# Side-chain swaps in a nanobody against a MazG-like protein

The target is NTP pyrophosphohydrolase MazG-like domain-containing protein.

Target sequence: MRISEFQEMIREIYYHKDKKRGVEKTFFWFVEEVGELAEALRKNDRKALEEEFADVLAWLASLANLVGVDLEEAAKKKYPGVCPYCGKKPCECEE

Starting binder, a nanobody numbered sequentially along its chain: EVQLLESGGGEVQPGGSLRLSCAASGFTFSLHTMSWYRQAPGKQREWVSVIFLFGITFYAESVKGRFTISRDNAKNTLYLQMSSLRAEDTAVYYCAKLKKTPRGGSGDDDYYWGQGTLVTVKP

Backbone model:
Amino acid sequence: MRISEFQEMIREIYYHKDKKRGVEKTFFWFVEEVGELAEALRKNDRKALEEEFADVLAWLASLANLVGVDLEEAAKKKYPGVCPYCGKKPCECEE
Amino acid sequence: EVQLLESGGGEVQPGGSLRLSCAASGFTFSLHTMSWYRQAPGKQREWVSVIFLFGITFYAESVKGRFTISRDNAKNTLYLQMSSLRAEDTAVYYCAKLKKTPRGGSGDDDYYWGQGTLVTVKP
């Protein structure tokens, strides 16, 4: 599944709720989910870790839908197959 | 079980200061977003401030520059330092934590709430 296809699926499922909630409060949920991911990492709970990665991605897609950003296109533009700062693959930036 | 208990409310004169506290339990406090809300008589609850697990804070425009949200993760306690208080700040103040729920409906159902603490700013 492509990133853009996932983002459109999240729009179809959740945009009506996300729109009503608004960008600011949707961002609060996204950060809360980052905290849930951090807890999963701390506990080494494999099942929870997979679920929290999916949830963080879904909230990020919801935010992108609210502000009109195509995640796949934005990612390709910033990361064209090499490091965006040094232009190398693998990255050769110092430190 | 998530429990939130506010304290520190009271009566103050305009221009005065109060510090609210919220004792939290039943979750890993340091890893979660915490918020203050308030409800004036006859009005809807309104968001006041938020602090994230990273310590980044945001404020409603009506309180920016006058209120400071903070947290003490060692004590599982959320704070709201209020200064330059005005009559319009009179409200019951609530500590709030987002639930881990399916994507929500009403704003109240999205949160665990404390019982509230009353702040009265005299006219």
């Amino acid at each position: 599944m492509r990133i853009s296809e996932f983002q459109e699926m999240i729009r179809e499922i959740y945009y009506h709720k996300d729109k009503k909630r608004g960008v600011e409060k949707t961002f609060f949920w996204f950060v809360e989910e980052v905290g849930e991911l951090a807890e999963a990492l701390r506990k080494n709970d494999r099942k929870a870790l997979e679920e929290e990665f999916a949830d963080v991605l879904a909230w990020l897609a919801s935010l992108a839908n609210l502000v009109g950003v195509d995640l796949e296109e934005a990612a390709k533009k910033k990361y064209p197959g090499v490091c965006p700062y040094c232009g190398k693959k693998p990255c050769e930036c110092e430190e | 079980e998530v429990q939130l208990l506010e304290s520190g409310g009271g009566e103050v004169q305009p221009g005065g200061s109060l510090r609210l506290s919220c004792a939290a339990s039943g979750f890993t406090f340091s890893l979660h977003t915490m918020s203050w809300y308030r409800q004036a008589p006859g009005k809807q609850r309104e968001w006041v401030s938020v602090i994230f697990l990273f310590g980044i804070t945001f404020y409603a425009e009506s309180v920016k520059g006058r209120f400071t949200i903070s947290r003490d993760n060692a004590k599982n306690t959320l704070y709201l330092q209020m200064s330059s208080l005005r009559a319009e700040d009179t409200a019951v103040y609530y500590c709030a934590k987002l639930k881990k729920t399916p994507r929500g409906g009403s704003g109240d159902d999205d949160y665990y709430w404390g019982q509230g603490t009353l702040v009265t700013v005299k006219p």

All structures here, and the binding outcomes drawn from them, are computed rather than measured.

## Variant 1: leucine 31 to asparagine

Leu31, in the binder's CDR1 loop, rests against the target's Glu39. Does swapping it for asparagine hurt binding?

Prediction: Yes, it hurts binding.

The variant has no reliably modelled position on the target, so its contacts cannot be read. Asparagine is close to leucine in size but polar, which suggests that a nonpolar surface is useful here. The starting design remains the running best.

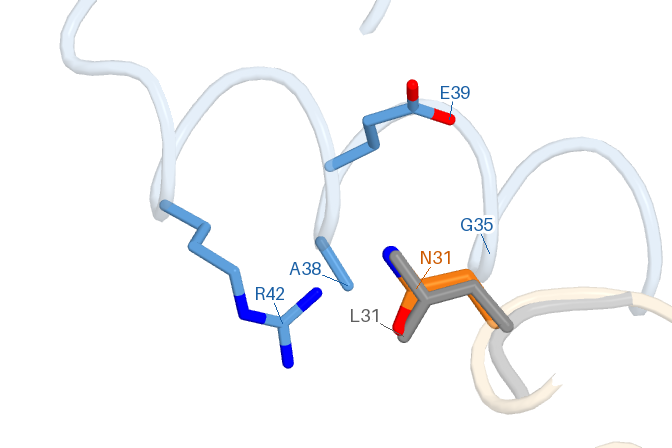
Leucine 31 to asparagine, with the old side chain in gray, the new one in orange, and target residues Gly35, Ala38, Glu39 and Arg42 in blue. Dashes in these pictures mark polar contacts in a single prediction; the description keeps to bonds found in a majority of the models.

## Variant 2: threonine 101 to glutamate

Thr101, in the binder's CDR3 loop, only grazes the target's Trp29. Does glutamate here make a weaker binder?

Prediction: Not weaker, just about equivalent.

Glu101 finds no consistent partner on the target. The position probably lies too near the edge of the interface for the added charge to matter, and threonine stays.

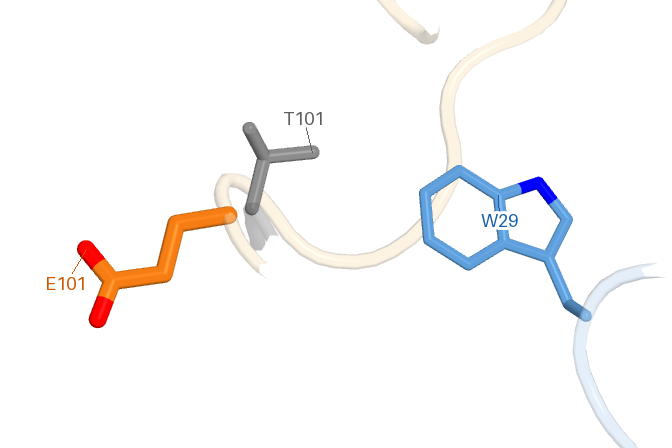
Threonine 101 to glutamate, beside the target's Trp29.

## Variant 3: aspartate 110 to glutamate

Asp110 in CDR3 lies against the target's Trp29. What does lengthening it to glutamate do to binding?

Prediction: Binding is essentially unaltered.

Glu110 keeps that packing, hydrogen-bonds to Trp29 and forms a salt bridge with the target's Arg21. The new bonds bring no clear predicted benefit, perhaps because ordering a longer side chain and displacing its water offsets them. The swap is not kept.

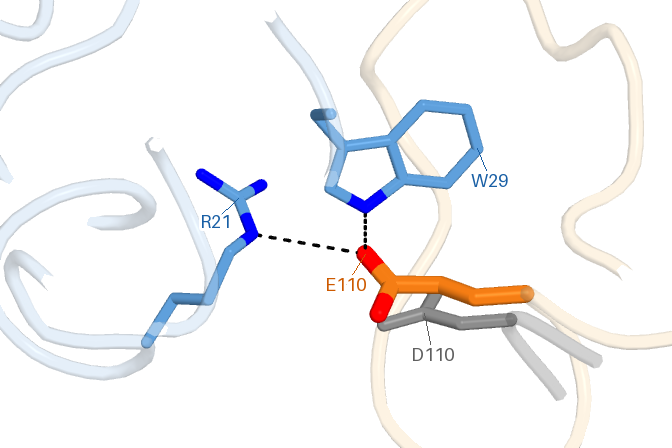
Aspartate 110 to glutamate, with target residues Arg21 and Trp29.

## Variant 4: leucine 98 to methionine

Leu98 in CDR3 nestles among the target's Phe28, Trp29 and Glu32. With methionine in its place, would the binder lose grip?

Prediction: No, its grip would tighten.

Met98 touches the same residues, but new packing appears elsewhere: binder Thr33 meets target Glu32, binder Phe58 meets target Phe28, and binder Tyr111 meets target Trp29. Flexible, unbranched methionine may fit the aromatic rings in a way that lets the surrounding surface settle closer. This variant becomes the running best.

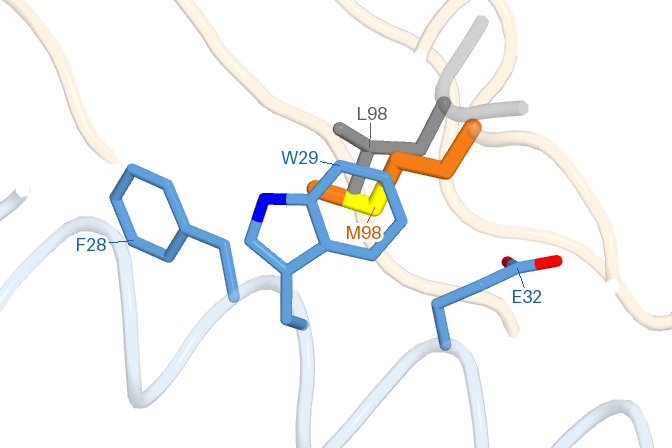
Leucine 98 to methionine, among target residues Phe28, Trp29 and Glu32.

## Variant 5: serine 106 to aspartate

Ser106 in CDR3 makes glancing contact with the target's Arg21. Is aspartate here a help, a hindrance or neither?

Prediction: Neither, really.

Asp106 forms no lasting contact with the target, although binder Thr33 gains a hydrogen bond to target Glu32. Placing an acid near an arginine is apparently not enough to make the two pair up. Serine stays.

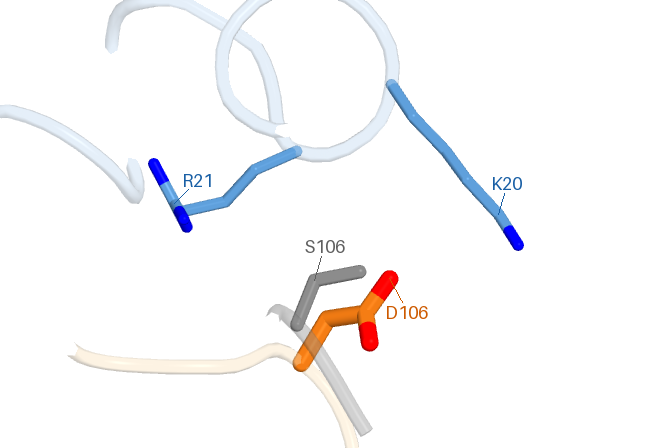
Serine 106 to aspartate, with target residues Lys20 and Arg21.

## Variant 6: arginine 103 to phenylalanine

Arg103 in CDR3 lies against the target's Tyr14 and Trp59, forms a salt bridge with its Asp18 and hydrogen-bonds to its Ser62. Is the phenylalanine variant a stronger binder?

Prediction: No, it binds about as well.

Phe103 gives up the polar bonds and packs against target Tyr14, Ala58 and Trp59, while binder Thr101 settles onto target Trp29. The added packing may roughly repay what is lost. Arginine stays.

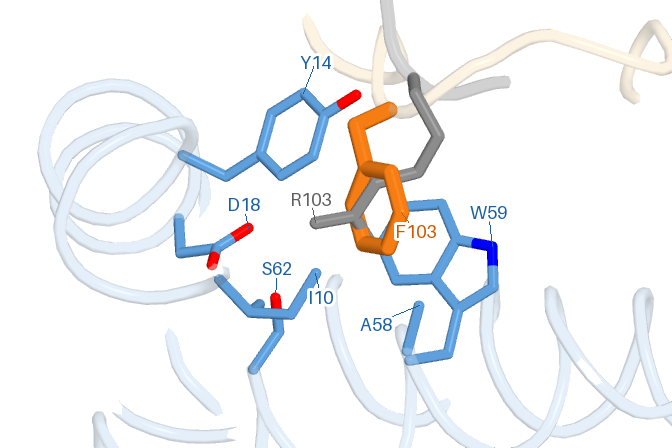
Arginine 103 to phenylalanine, with target residues including Tyr14, Asp18, Ala58, Trp59 and Ser62.

## Variant 7: glycine 104 to arginine

Gly104 in CDR3 just brushes the target's Lys17. Does swapping it for arginine hurt binding?

Prediction: No, it helps.

Arg104 takes over its neighbour's site on the target. It packs against Tyr14 and Trp59, forms a salt bridge with Asp18, hydrogen-bonds to Ser62 and adds a backbone hydrogen bond with Arg21. The binder's Arg103 leaves Tyr14, Trp59 and Ser62 and gains a backbone hydrogen bond with target Lys17.

The site may be easier to reach from position 104, with the backbone bonds helping to hold the loop. The running best now carries both Met98 and Arg104.

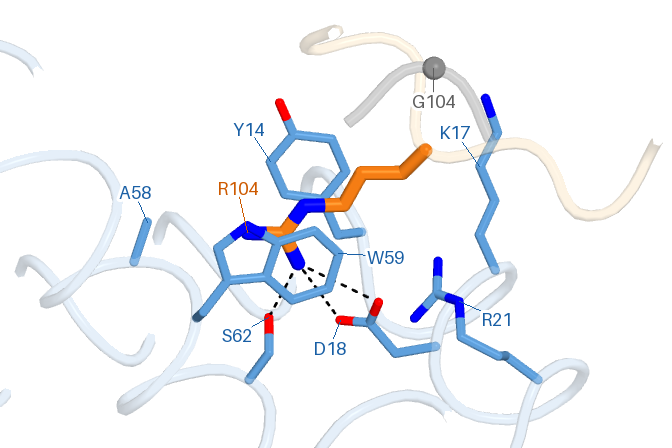
Glycine 104 to arginine, with target residues including Tyr14, Lys17, Asp18, Arg21, Trp59 and Ser62.

## Variant 8: leucine 31 to lysine

In the running best, Leu31 of CDR1 touches the target's Ala38 and Glu39. Does lysine here make a weaker binder?

Prediction: Yes, a much weaker one.

Lys31 puts its positive charge near the target's Arg42, and the salt bridge from binder Lys97 to target Glu32 disappears. New hydrogen bonds from binder Thr33 and Tyr111, to target Glu32 and Trp29 respectively, do not compensate. Repulsion probably contributes, and together with the asparagine result this points to a preference for a nonpolar side chain. Leucine stays.

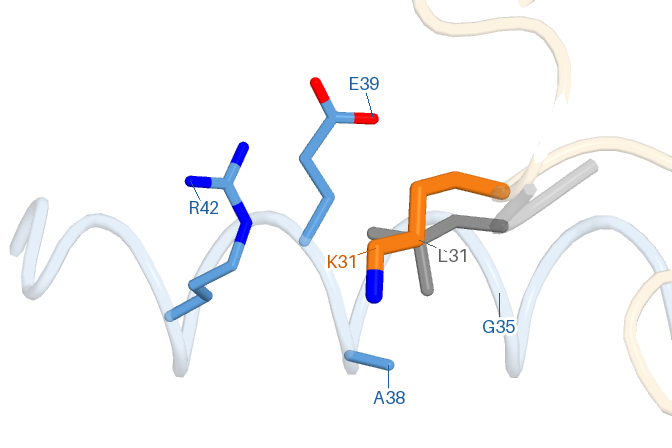
Leucine 31 to lysine, with target residues Gly35, Ala38, Glu39 and Arg42.

## Variant 9: arginine 104 to tryptophan

Arg104 in CDR3 sits against the target's Tyr14 and Trp59 and bonds with its Asp18, Arg21 and Ser62. What is the consequence of swapping it for tryptophan?

Prediction: Reduced binding.

Trp104 preserves much of the arrangement, packing against target Tyr14, Ala58 and Trp59 and keeping the bonds to Arg21 and Ser62. With Asp18, however, it makes a hydrogen bond in place of the salt bridge. The missing positive charge is a likely cause, and arginine is retained.

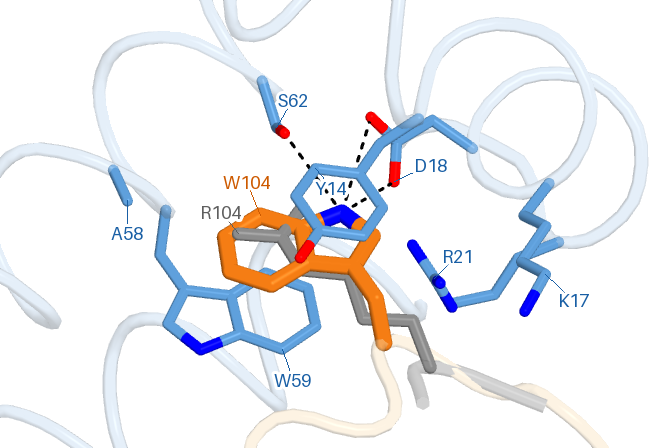
Arginine 104 to tryptophan, with target residues including Tyr14, Asp18, Arg21, Ala58, Trp59 and Ser62.

## Variant 10: methionine 98 to tyrosine

Met98 in CDR3 contacts the target's Phe28, Trp29 and Glu32. Would the binder lose grip with tyrosine here?

Prediction: Yes, its grip would loosen greatly.

No dependable model of the complex emerges. One plausible reading is that a rigid ring is too bulky for the space that methionine fills. The swap is discarded.

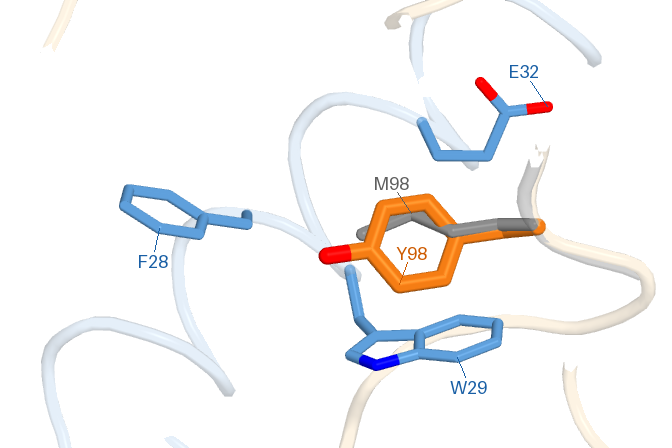
Methionine 98 to tyrosine, laid onto the earlier design's pose, with target residues Phe28, Trp29 and Glu32.

## Variant 11: methionine 98 to leucine

This swap returns Met98, which lies against target Phe28, Trp29 and Glu32, to the original leucine while keeping binder Arg104. Is that a help, a hindrance or neither?

Prediction: A large hindrance.

Leu98 reaches the same target residues, but binder Thr33, Phe58 and Tyr111 lose the packing that arrived with methionine. A new contact between the binder's framework Trp47 and target Glu24 does not make up for it. The reversal supports the idea that position 98 governs how the surrounding interface fits. Methionine stays.

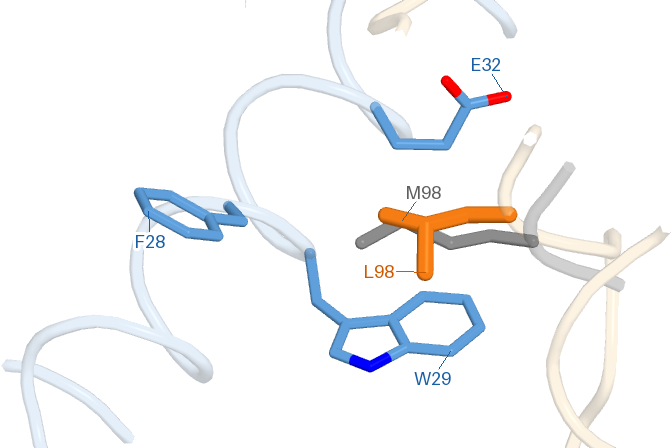
Methionine 98 to leucine, among target residues Phe28, Trp29 and Glu32.

## Variant 12: threonine 28 to histidine

The binder's Thr28, in CDR1, hydrogen-bonds to the target's Glu39. Is the histidine variant a stronger binder?

Prediction: No, it binds about equally well.

His28 only skims target Glu39 and Arg42, while binder Trp47 picks up contact with target Glu24. The lost hydrogen bond seems to contribute little, or else the new packing offsets it. Threonine is retained.

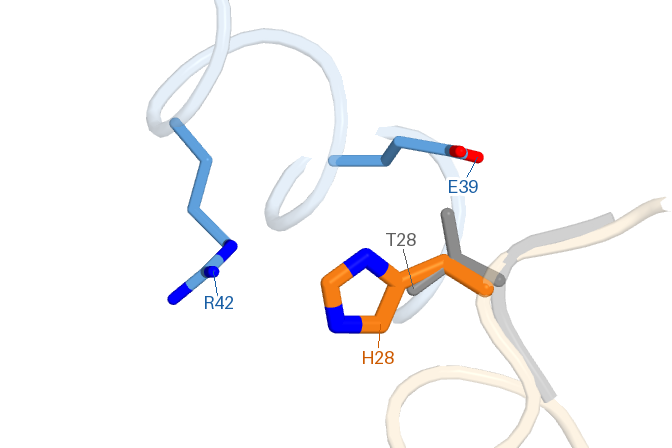
Threonine 28 to histidine, with target residues Glu39 and Arg42.

## Variant 13: aspartate 110 to tyrosine

Asp110 in CDR3 still leans on the target's Trp29. Does swapping it for tyrosine hurt binding?

Prediction: Yes, binding suffers.

Tyr110 also packs against Trp29, but binder Arg104 loses its backbone hydrogen bond with target Arg21. Since glutamate is tolerated here in the starting design, either the ring's bulk or the loss of negative charge may shift the loop. Aspartate stays.

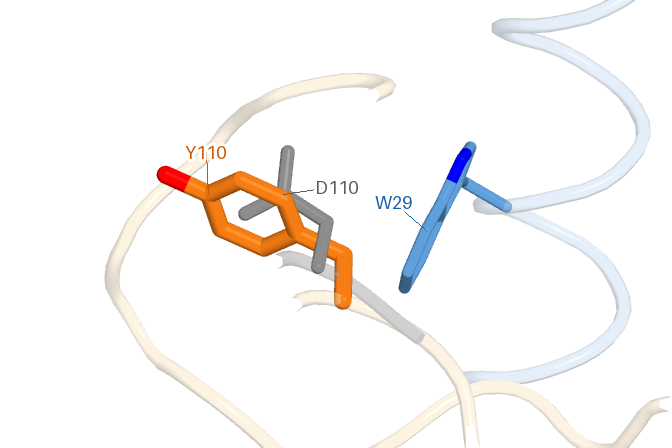
Aspartate 110 to tyrosine, beside the target's Trp29.

## Variant 14: threonine 33 to serine

Thr33 in CDR1 packs against the target's Glu32 and makes a backbone hydrogen bond with it. Does serine here make a weaker binder?

Prediction: Yes, far weaker.

Ser33 keeps the backbone bond but loses the packing, and binder Arg103 loses its backbone bond with target Lys17. Serine lacks only threonine's methyl group, so that small group probably helps seat the binder against the target helix. The swap is not kept.

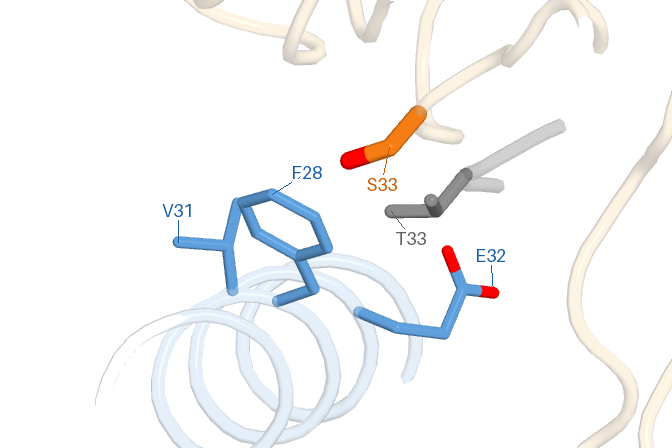
Threonine 33 to serine, with target residues Phe28, Val31 and Glu32.

## Variant 15: phenylalanine 52 to tryptophan

Phe52, in the binder's CDR2 loop, covers a hydrophobic patch formed by the target's Phe27, Phe28 and Val31. What does tryptophan here do to binding?

Prediction: Binding is sharply reduced.

The variant cannot be placed on the target with confidence, so there are no contacts to explain the result. The larger double ring may overfill a space that suits phenylalanine. The running best is unchanged.

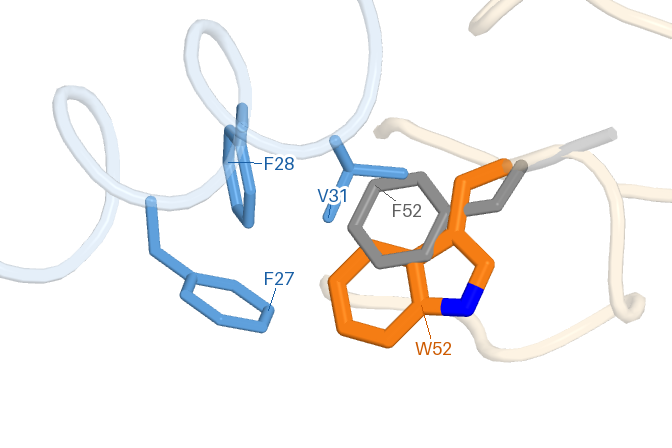
Phenylalanine 52 to tryptophan, with target residues Phe27, Phe28 and Val31.

## Variant 16: threonine 33 to alanine

Thr33 in CDR1 meets the target's Glu32 through both packing and a backbone hydrogen bond. Would the binder lose grip with alanine in its place?

Prediction: Yes, its grip would be much looser.

Like serine, Ala33 keeps only the backbone bond. Binder His32 also loses its hydrogen bond to target Glu39, binder Phe52 its contact with target Phe27, and binder Arg104 its salt bridge with target Asp18. Both smaller residues fare poorly, with or without a hydroxyl, which suggests that threonine's branched shape matters. It stays.

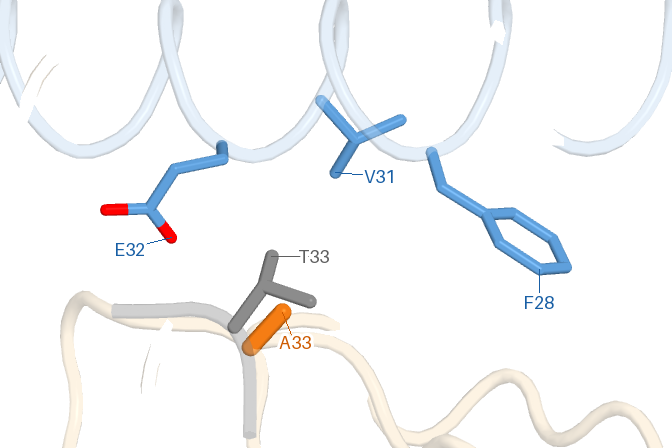
Threonine 33 to alanine, with target residues Phe28, Val31 and Glu32.

## Variant 17: arginine 104 to methionine

Arg104 in CDR3 combines packing against target Tyr14 and Trp59 with polar bonds to target Asp18, Arg21 and Ser62. Is methionine here a help, a hindrance or neither?

Prediction: A hindrance.

Met104 loses all these interactions and makes only faint contact with target Lys17. A long, flexible side chain is apparently not enough. As with tryptophan, the likely shortfall is the absence of arginine's charged tip. Arginine is retained.

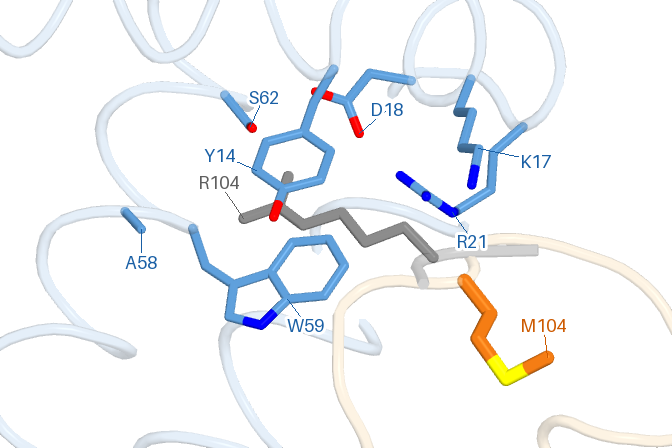
Arginine 104 to methionine, with target residues including Tyr14, Lys17, Asp18, Arg21, Trp59 and Ser62.

## Variant 18: lysine 100 to histidine

Lys100 in CDR3 lies alongside the target's Glu36. Is the histidine variant a stronger binder?

Prediction: No, it binds about as well.

His100 keeps the packing and hydrogen-bonds to target Glu36 and Glu52. Those bonds may simply balance the loss of a full positive charge beside an acidic surface. Lysine stays.

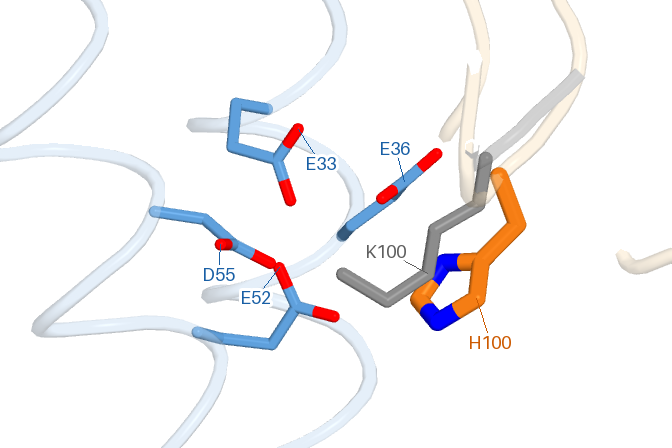
Lysine 100 to histidine, with target residues Glu33, Glu36, Glu52 and Asp55.

## The best design overall

The best design carries two swaps, leucine 98 to methionine and glycine 104 to arginine. It is predicted to bind far better than the starting nanobody, though confidence in its modelled interface is only moderate.

Final sequence: EVQLLESGGGEVQPGGSLRLSCAASGFTFSLHTMSWYRQAPGKQREWVSVIFLFGITFYAESVKGRFTISRDNAKNTLYLQMSSLRAEDTAVYYCAKMKKTPRRGSGDDDYYWGQGTLVTVKP

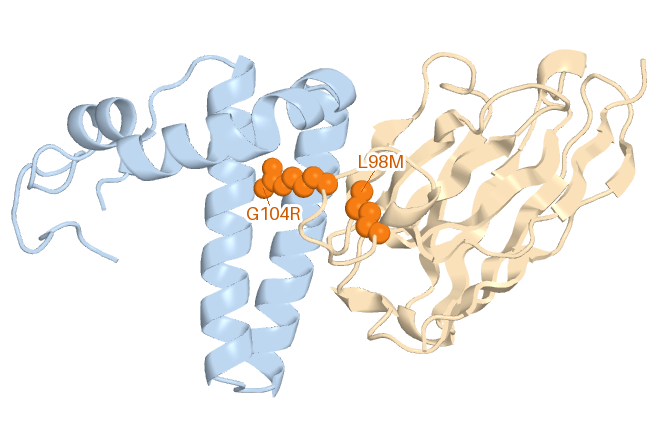
The whole final complex, with the target in pale blue, the binder in pale orange, and the changed side chains, Met98 and Arg104, as orange spheres.

## What this target wants from a binder

The predictions favor a close fit along the target helix bearing Phe27, Phe28, Trp29, Val31 and Glu32. On the binder, this means flexible methionine at 98, phenylalanine at 52 and branched threonine at 33. Around them, binder Trp47, Val50 and Phe58 gather on target Phe28, binder Asp110 and Tyr111 meet target Trp29, and binder Lys97 pairs with target Glu32. Farther along, beside target Ala38 and Glu39, nonpolar leucine is preferred at binder position 31.

At the target site formed by Tyr14, Asp18, Trp59 and Ser62, the predictions favor an arginine reaching in from binder position 104, where it supplies packing, hydrogen bonding and a complementary charge together.

The binder swaps to avoid, by these predictions, are larger aromatic side chains at 52, 98 or 110, leucine at 98, smaller residues at 33, uncharged replacements at 104, and asparagine or lysine at 31. Those tried at 28, 100, 101, 103 and 106 make little difference, as does glutamate at 110. An extra hydrogen bond or salt bridge does not by itself improve predicted binding, so judge each swap also by what happens to the contacts around it.